# An antibody Fv against an Actinomycetes NifU family protein

The starting design is an antibody Fv whose light chain lies mainly against the helices of a NifU family protein from Actinomycetes, while its heavy chain reaches a neighbouring loop.

Target: MSEHEAEINEVVGAMNELVARDGGKVSVLGYEEAAARLQLDYDTGRNAECETCLITPDTLRDFVKEGLRSRGVAVADVVVHPS

Starting design: VH: EVQLQQSGTVLARPGASVKMSCKASGYTFTSYDMHWVKQRPGQGLEWIGTINPYDGTTSYNQKFKGKAKLTAVTSASTAYMEVSSLTNEDSAVYYCTRLPVRSSLPSSYWGQGTSVTVSS VL: DVLMTQTPLSLPVSLGDQASISCRSSQSLYEKFLFLFLEWYLQKPGQSPKLLIYKASNRASGVPDRFSGSGSGTDFTLKISRVEAEDLGVYYCFQGLFDYTFGGGTKLEIK

Predicted starting complex, target first:
Amino acid sequence: MSEHEAEINEVVGAMNELVARDGGKVSVLGYEEAAARLQLDYDTGRNAECETCLITPDTLRDFVKEGLRSRGVAVADVVVHPS
Amino acid sequence: EVQLQQSGTVLARPGASVKMSCKASGYTFTSYDMHWVKQRPGQGLEWIGTINPYDGTTSYNQKFKGKAKLTAVTSASTAYMEVSSLTNEDSAVYYCTRLPVRSSLPSSYWGQGTSVTVSS
Amino acid sequence: DVLMTQTPLSLPVSLGDQASISCRSSQSLYEKFLFLFLEWYLQKPGQSPKLLIYKASNRASGVPDRFSGSGSGTDFTLKISRVEAEDLGVYYCFQGLFDYTFGGGTKLEIK
Repeated sequence: MSEHEAEINEVVGAMNELVARDGGKVSVLGYEEAAARLQLDYDTGRNAECETCLITPDTLRDFVKEGLRSRGVAVADVVVHPS
Repeated sequence: EVQLQQSGTVLARPGASVKMSCKASGYTFTSYDMHWVKQRPGQGLEWIGTINPYDGTTSYNQKFKGKAKLTAVTSASTAYMEVSSLTNEDSAVYYCTRLPVRSSLPSSYWGQGTSVTVSS
Repeated sequence: DVLMTQTPLSLPVSLGDQASISCRSSQSLYEKFLFLFLEWYLQKPGQSPKLLIYKASNRASGVPDRFSGSGSGTDFTLKISRVEAEDLGVYYCFQGLFDYTFGGGTKLEIK
């Protein structure tokens, strides 16, 4: 049973609402409790070389960190793997 | 130069359906989402939905789910919107538009609008 | 369901005046990122809307520098430093974060 599982699932759910309009999808790859590190997969649904896209892996990381923080969860790191 | 050319004025009866078109030129049709916007006479703008012409994926404003249906024909560089079960509330100008939202592009492109009048 | 509230609904001005139009979002989650998805449009009488500002403060191509956008969080402002006759029409703010929502509009008119 993972620490913060409910909060992580809520935030990932909100991220899927955010990116679905772009055809994107976010999945949890894992949560490393000792390191407090969240690992995510992000399929942008678009050309991976989109120069003008605003919701990049780095931007998604920032959204996720803010969503967790607003729910009282402080993680050391969020790693977003583009696919 | 980017152009969006919309189909002409429609006069329809209540309960019917209307299908309108938006032909794009001057850019790669499949590289950008096409959005649709409703404007009733003397009223503001209302976002209806968007279609990704590359794969046909759509997203709708909840208010318009089941009312509007978005499609695209890539070989013709043309997007379509069908509005069904028409009532007086559907009388409006309908715009197709390529919006910069989520893409940081410095321009928008709008069709000239299709006027739909529903009368008994 | 996000509301975009514009004030005022009608803004009468004399040519050469400064004009200021406000837009407030009901979006409460992720509001610190809202500016990235905040746009302003002008619809002149009988015309389709035209983009003025994107990302809250960036002028669109061909837009004169008398137009400026600002704001953060949920509160945004469009300013026109000196109103010209070609600026008359209805101004809409637009949010594209979670919901794609136009504001109710602000009519800029002479008198």

Light Tyr30, light Phe33 and light Phe37 gather around target Phe63. Heavy Arg102 forms a salt bridge with target Asp22, as does heavy Asp33 with target Arg46. Binder residues always carry a heavy or light label, and all others belong to the target. Numbering is sequential along each chain.

Nothing here is measured: all structures and binding effects are computed predictions.

## The CDR-L1 and CDR-H3 contacts

The first variant changes heavy serine 104 to methionine and light tyrosine 30 to alanine. The serine makes a backbone hydrogen bond with Thr52, and the tyrosine rests against Met15, Phe63, Glu66 and Gly67. For predicted binding, the pair is strongly detrimental. No reliable pose emerges, so the loss of aromatic packing is only a possible cause.

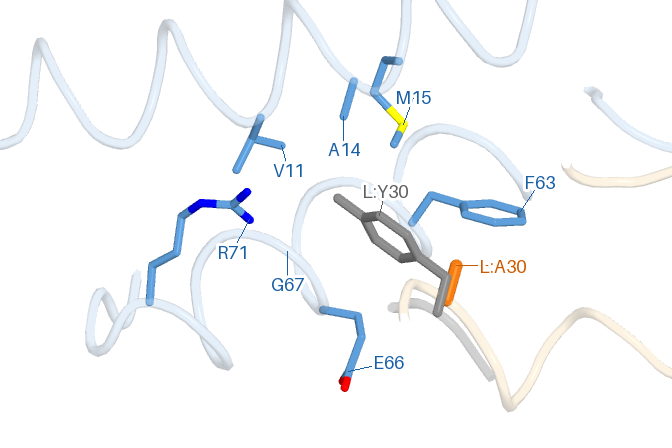
Light tyrosine 30 to alanine is overlaid on the earlier pose near Met15 and Phe63, with the old side chain gray, the new orange and target residues blue. Only one of the repeated predictions is pictured each time, with dashes for its possible hydrogen bonds; the description keeps to bonds found in a majority of the models.

Next come heavy arginine 102 to valine and heavy serine 103 to aspartate. The arginine pairs with Asp22 and touches Leu18, Arg21, Leu54 and Ile55; the serine only grazes the loop. Against the current lead, still the starting design, this variant loses heavily on predicted affinity. Its placement is uncertain, but removing a cation and adding an anion near Asp22 may be unfavorable.

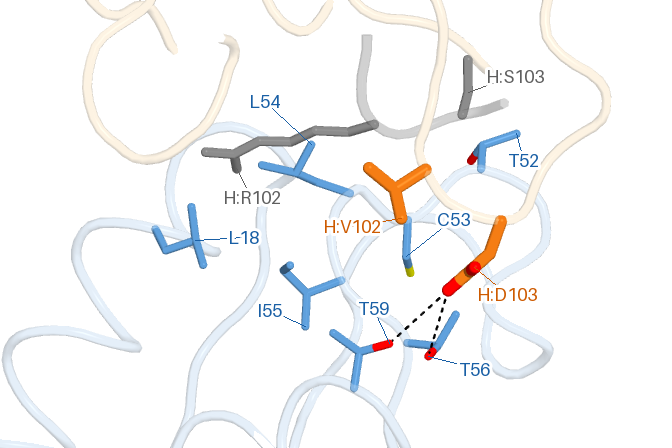
Heavy arginine 102 to valine and heavy serine 103 to aspartate appear with Leu18, Thr52 and Leu54.

Light tyrosine 30 to phenylalanine is then paired with light phenylalanine 37 to leucine. Both original rings touch Phe63, and the second also meets Leu54 and Ile55. The modelled effect on binding is strongly negative. Without a dependable pose, neither the missing hydroxyl nor the missing ring can be blamed.

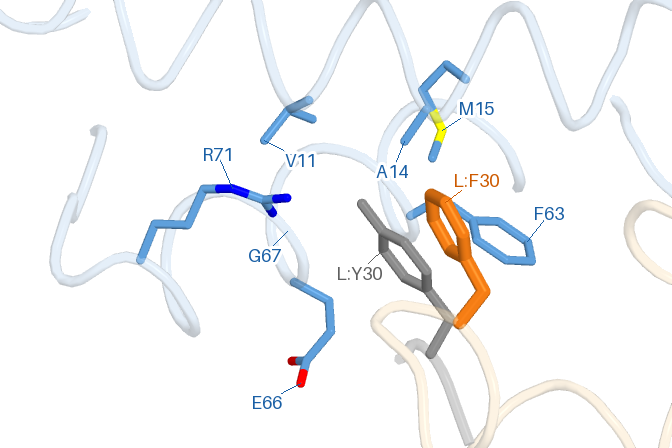
Light tyrosine 30 to phenylalanine is overlaid on the earlier pose near Met15 and Phe63.

Another variant combines heavy serine 103 to alanine, light tyrosine 30 to phenylalanine and light phenylalanine 33 to isoleucine. The serine skims the loop, while both rings contact Phe63 and Glu66. Following these changes, the complex shows greatly impaired computed binding. Its geometry is unresolved, though isoleucine may substitute poorly for a flat ring.

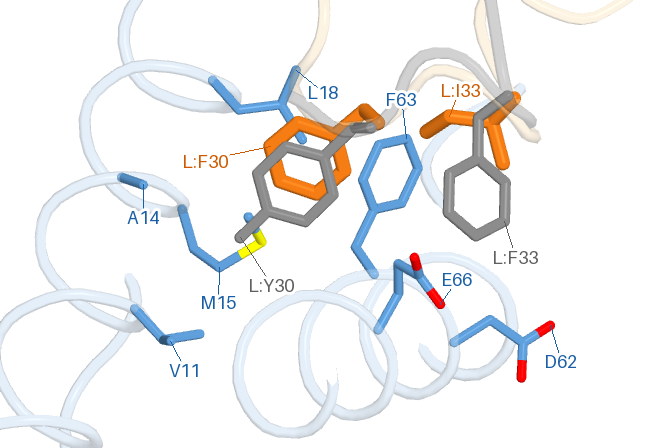
Light tyrosine 30 to phenylalanine and light phenylalanine 33 to isoleucine are overlaid on the earlier pose near Phe63 and Glu66.

Heavy serine 104 to tryptophan and light tyrosine 30 to methionine revisit the contacts with Thr52 and the Phe63 patch, respectively. This variant is predicted to bind far less strongly than the current lead, and the starting design stays. No clear pose is found; tryptophan might crowd the loop.

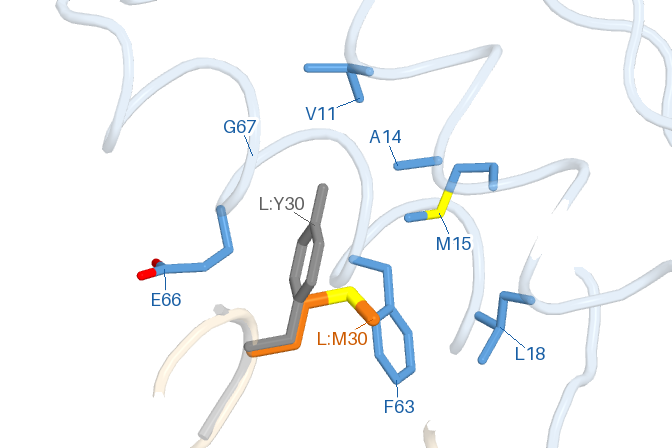
Light tyrosine 30 to methionine is overlaid on the earlier pose near Met15 and Phe63.

## The helical face, from target Glu17 to Glu66

Light leucine 29 to arginine accompanies light lysine 32 to glutamate. The leucine has no persistent contact, while the lysine pairs with Glu66 but sits near the positive Arg69. As far as predicted binding goes, the combination is beneficial, and it becomes the current lead. Light Arg29 bridges to Glu17. That attraction and relief from Arg69 may outweigh placing light Glu32 beside the equally negative Glu66.

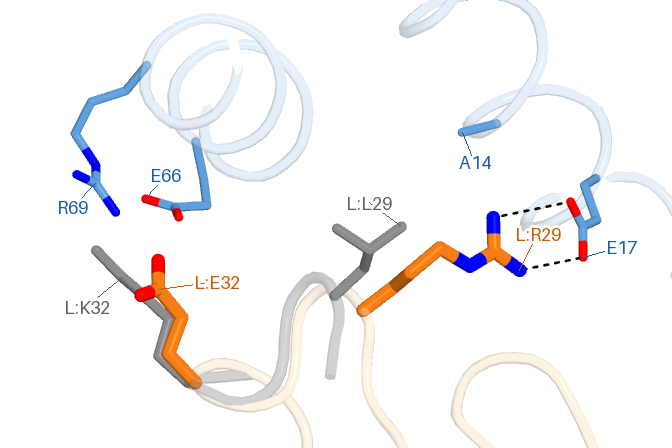
Light leucine 29 to arginine and light lysine 32 to glutamate appear with Glu17, Glu66 and Arg69.

The next changes are heavy leucine 105 to proline, light tyrosine 30 to phenylalanine and light leucine 36 to tyrosine. The heavy leucine now lacks a steady partner, the tyrosine touches Ala14, Met15, Phe63 and Gly67, and the light leucine brushes Leu54. This variant wins on predicted affinity, and all three changes are carried forward.

The pose shifts. Light Phe30 settles against Glu10, Val11, Ala14 and Arg71, light Tyr36 covers Thr59 and Phe63, and light Glu32 gains a salt bridge to Arg71. Heavy Pro105 makes no steady contact, and heavy Arg102 loses its Asp22 bridge and its hydrogen bonds to Leu18 and Leu54. Since light Phe30 also appears in losing variants, its value probably depends on the accompanying residues.

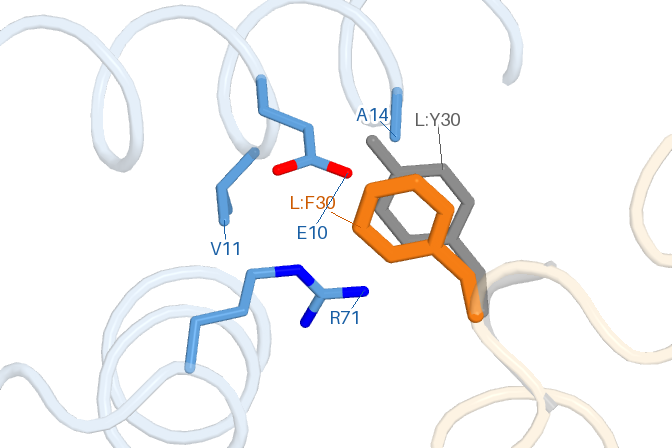
Light tyrosine 30 to phenylalanine appears with Glu10, Val11, Ala14 and Arg71, the old binder overlaid on the new pose.

## Around target Leu18, Arg46 and Arg71

Heavy aspartate 33 to valine and light phenylalanine 98 to isoleucine replace a salt bridge partner of Arg46 and a ring lying on Glu17 and Leu18. The computed effect on binding is strongly negative. The valine finds no steady partner, the isoleucine hardly reaches Leu18 and Arg21, and light Phe30 leaves Glu10 and Val11. Poorer packing along the helix plausibly contributes.

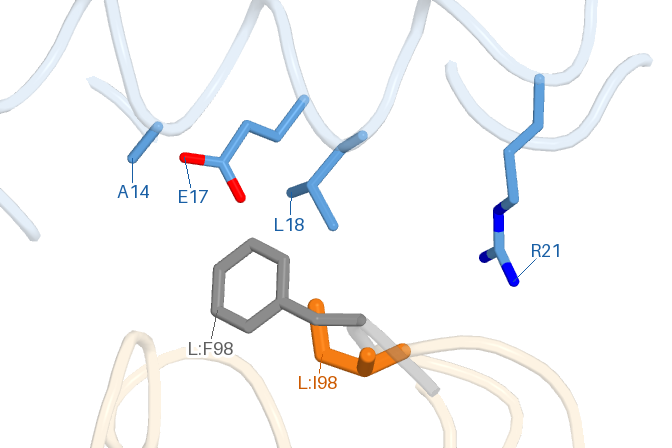
Light phenylalanine 98 to isoleucine appears with Glu17, Leu18 and Arg21.

Heavy tyrosine 54 to glycine, light glutamate 32 to glutamine and light tyrosine 36 to aspartate alter contacts with Arg46, Arg71 and the Thr59–Phe63 patch, respectively. With these changes, modelled binding is severely impaired. No trustworthy pose remains, perhaps because both aromatic surface and a charge pair disappear.

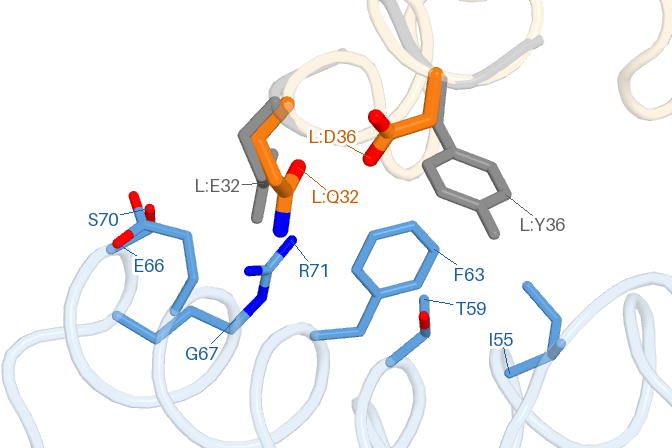
Light tyrosine 36 to aspartate and light glutamate 32 to glutamine are overlaid on the earlier pose near Thr59, Phe63 and Arg71.

Light glutamate 32 to glutamine returns with light tyrosine 36 to isoleucine and light phenylalanine 98 to arginine. The original residues engage Arg71, Phe63 and Leu18, respectively. This variant is expected to bind much more weakly than the current lead. It cannot be placed confidently, although a charge beside nonpolar Leu18 could be costly.

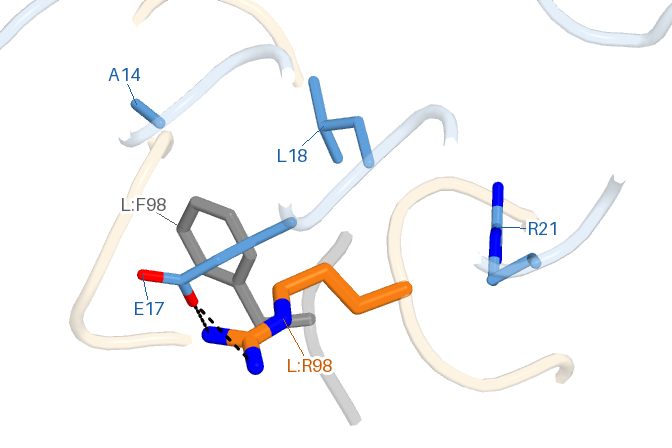
Light phenylalanine 98 to arginine appears with Glu17, Leu18 and Arg21.

Light glutamate 32 to serine, light phenylalanine 37 to glutamine and light leucine 97 to tyrosine follow. The glutamate pairs with Arg71, the ring touches Leu18, Leu54, Ile55 and Phe63, and the leucine meets Leu18. For predicted binding, the set is highly detrimental. The pose is uncertain, but polar glutamine seems ill suited to that hydrophobic cluster.

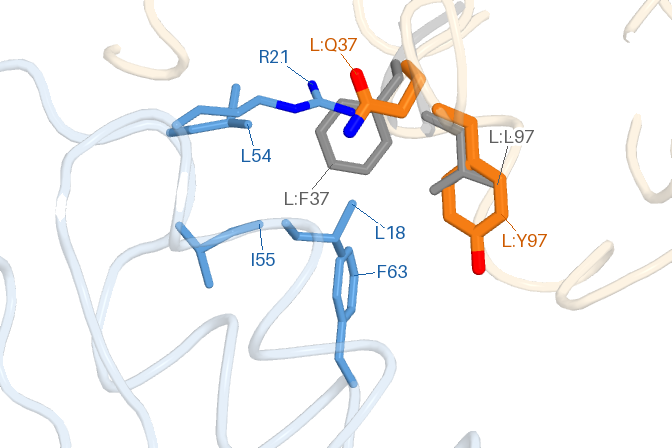
Light phenylalanine 37 to glutamine and light leucine 97 to tyrosine are overlaid on the earlier pose near Leu18, Ile55 and Phe63.

Heavy aspartate 33 to threonine, light phenylalanine 30 to aspartate and light leucine 97 to phenylalanine affect contacts with Arg46, the Val11 patch and Leu18, respectively. The variant loses badly on computed affinity. No settled pose results; repulsion between light Asp30 and Glu10 is one possibility.

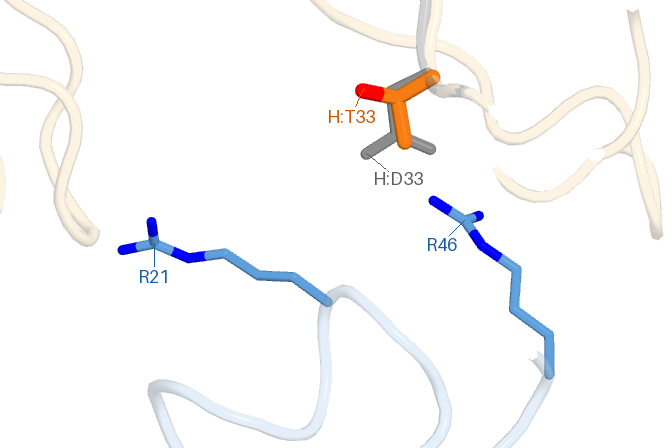
Heavy aspartate 33 to threonine is overlaid on the earlier pose near Arg21 and Arg46.

Light phenylalanine 30 to isoleucine and light leucine 97 to alanine shrink the side chains facing Val11 and Leu18. The predicted effect is strongly negative. The isoleucine trades the ring's patch for Leu18, which the alanine scarcely reaches. A new hydrogen bond from light Glu32 to Ser70 apparently cannot offset the lost packing.

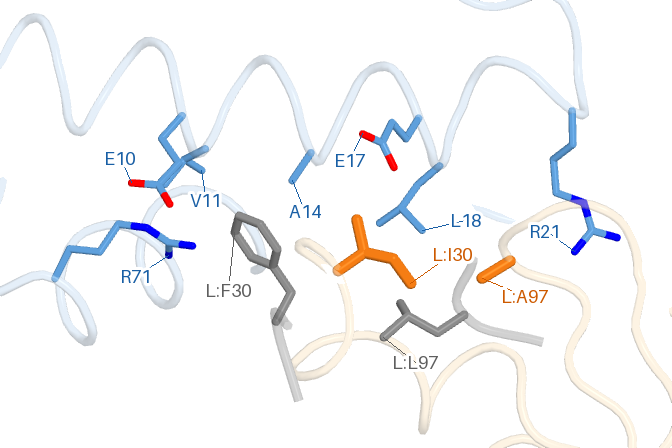
Light phenylalanine 30 to isoleucine and light leucine 97 to alanine appear with Val11, Ala14 and Leu18.

## The target's Thr52 loop

Heavy tyrosine 32 to arginine and heavy aspartate 33 to serine replace partners of Thr52 and Arg46, respectively. Following these changes, the complex shows impaired modelled binding. The arginine keeps the Thr52 contact, but the serine has no steady partner and light Phe37 parts from Ile55. Either loss may contribute.

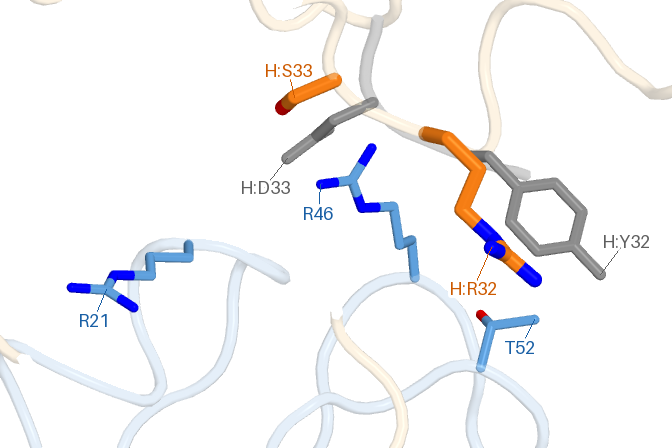
Heavy tyrosine 32 to arginine and heavy aspartate 33 to serine appear with Arg46 and Thr52.

Heavy valine 101 to isoleucine comes with light glutamate 32 to lysine. The valine touches Thr52, and the glutamate pairs with Arg71. In the model, this variant binds far less strongly than the current lead. It has no reliable pose, but lysine, which pairs with Glu66 in the starting arrangement, may now face Arg71 and be repelled.

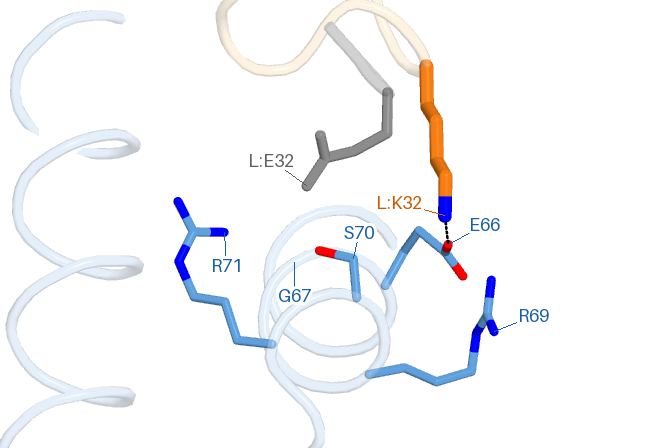
Light glutamate 32 to lysine appears with Glu66, Arg69 and Arg71.

Heavy valine 101 to leucine joins light leucine 97 to serine. The valine rests on Thr52, while the light leucine touches Leu18 and hydrogen bonds to Arg21 through its backbone. For predicted binding, this pair is beneficial, and both changes are kept. Heavy Leu101 reaches Leu54, and light Ser97 preserves the backbone bond. Heavy Arg102 regains Asp22 and bonds to the Thr52 backbone, which may compensate for heavy Asp33 losing its bridge to Arg46.

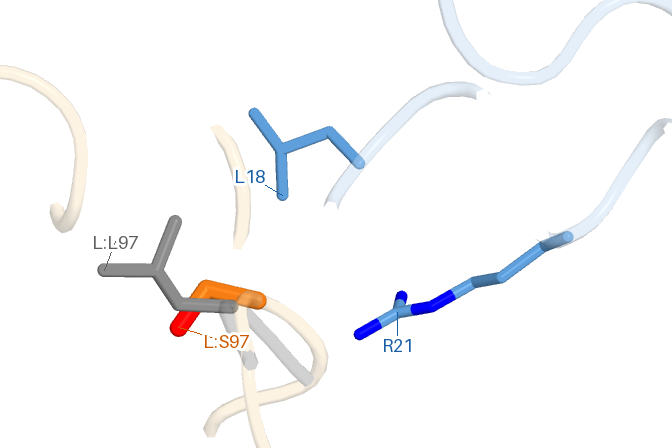
Light leucine 97 to serine appears with Leu18 and Arg21.

## The whole interface

That variant is the best overall, with a confidently modelled interface and far better predicted binding than the start. It carries heavy Leu101 and Pro105, and light Arg29, Phe30, Glu32, Tyr36 and Ser97.

Final design: VH: EVQLQQSGTVLARPGASVKMSCKASGYTFTSYDMHWVKQRPGQGLEWIGTINPYDGTTSYNQKFKGKAKLTAVTSASTAYMEVSSLTNEDSAVYYCTRLPLRSSPPSSYWGQGTSVTVSS VL: DVLMTQTPLSLPVSLGDQASISCRSSQSRFEEFLFYFLEWYLQKPGQSPKLLIYKASNRASGVPDRFSGSGSGTDFTLKISRVEAEDLGVYYCFQGSFDYTFGGGTKLEIK

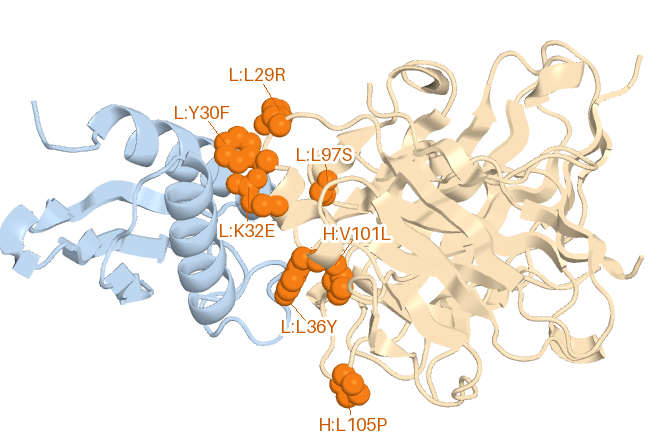
The final complex shows the target in pale blue, the binder in pale orange and side chains that differ from the start as orange spheres.

Because changes always come in groups, individual preferences are inferences. The predictions favor an aromatic light-chain surface: light Phe30 against Val11 and Ala14, light Phe33, Tyr36 and Phe37 around target Phe63, and light Phe98 over Leu18. Complementary charges flank it, with light Arg29 meeting Glu17, light Glu32 meeting Arg71 and heavy Arg102 meeting Asp22. Nonpolar heavy Leu101 suits Leu54, while light position 97 can hold Arg21 through its backbone without a large side chain.

Every replacement of heavy Asp33 accompanies a predicted loss, although its salt bridge appears dispensable. Above all, the predictions disfavor exchanging the light-chain rings for aliphatic, polar or charged side chains, and removing the negative charge at light position 32 once it faces Arg71.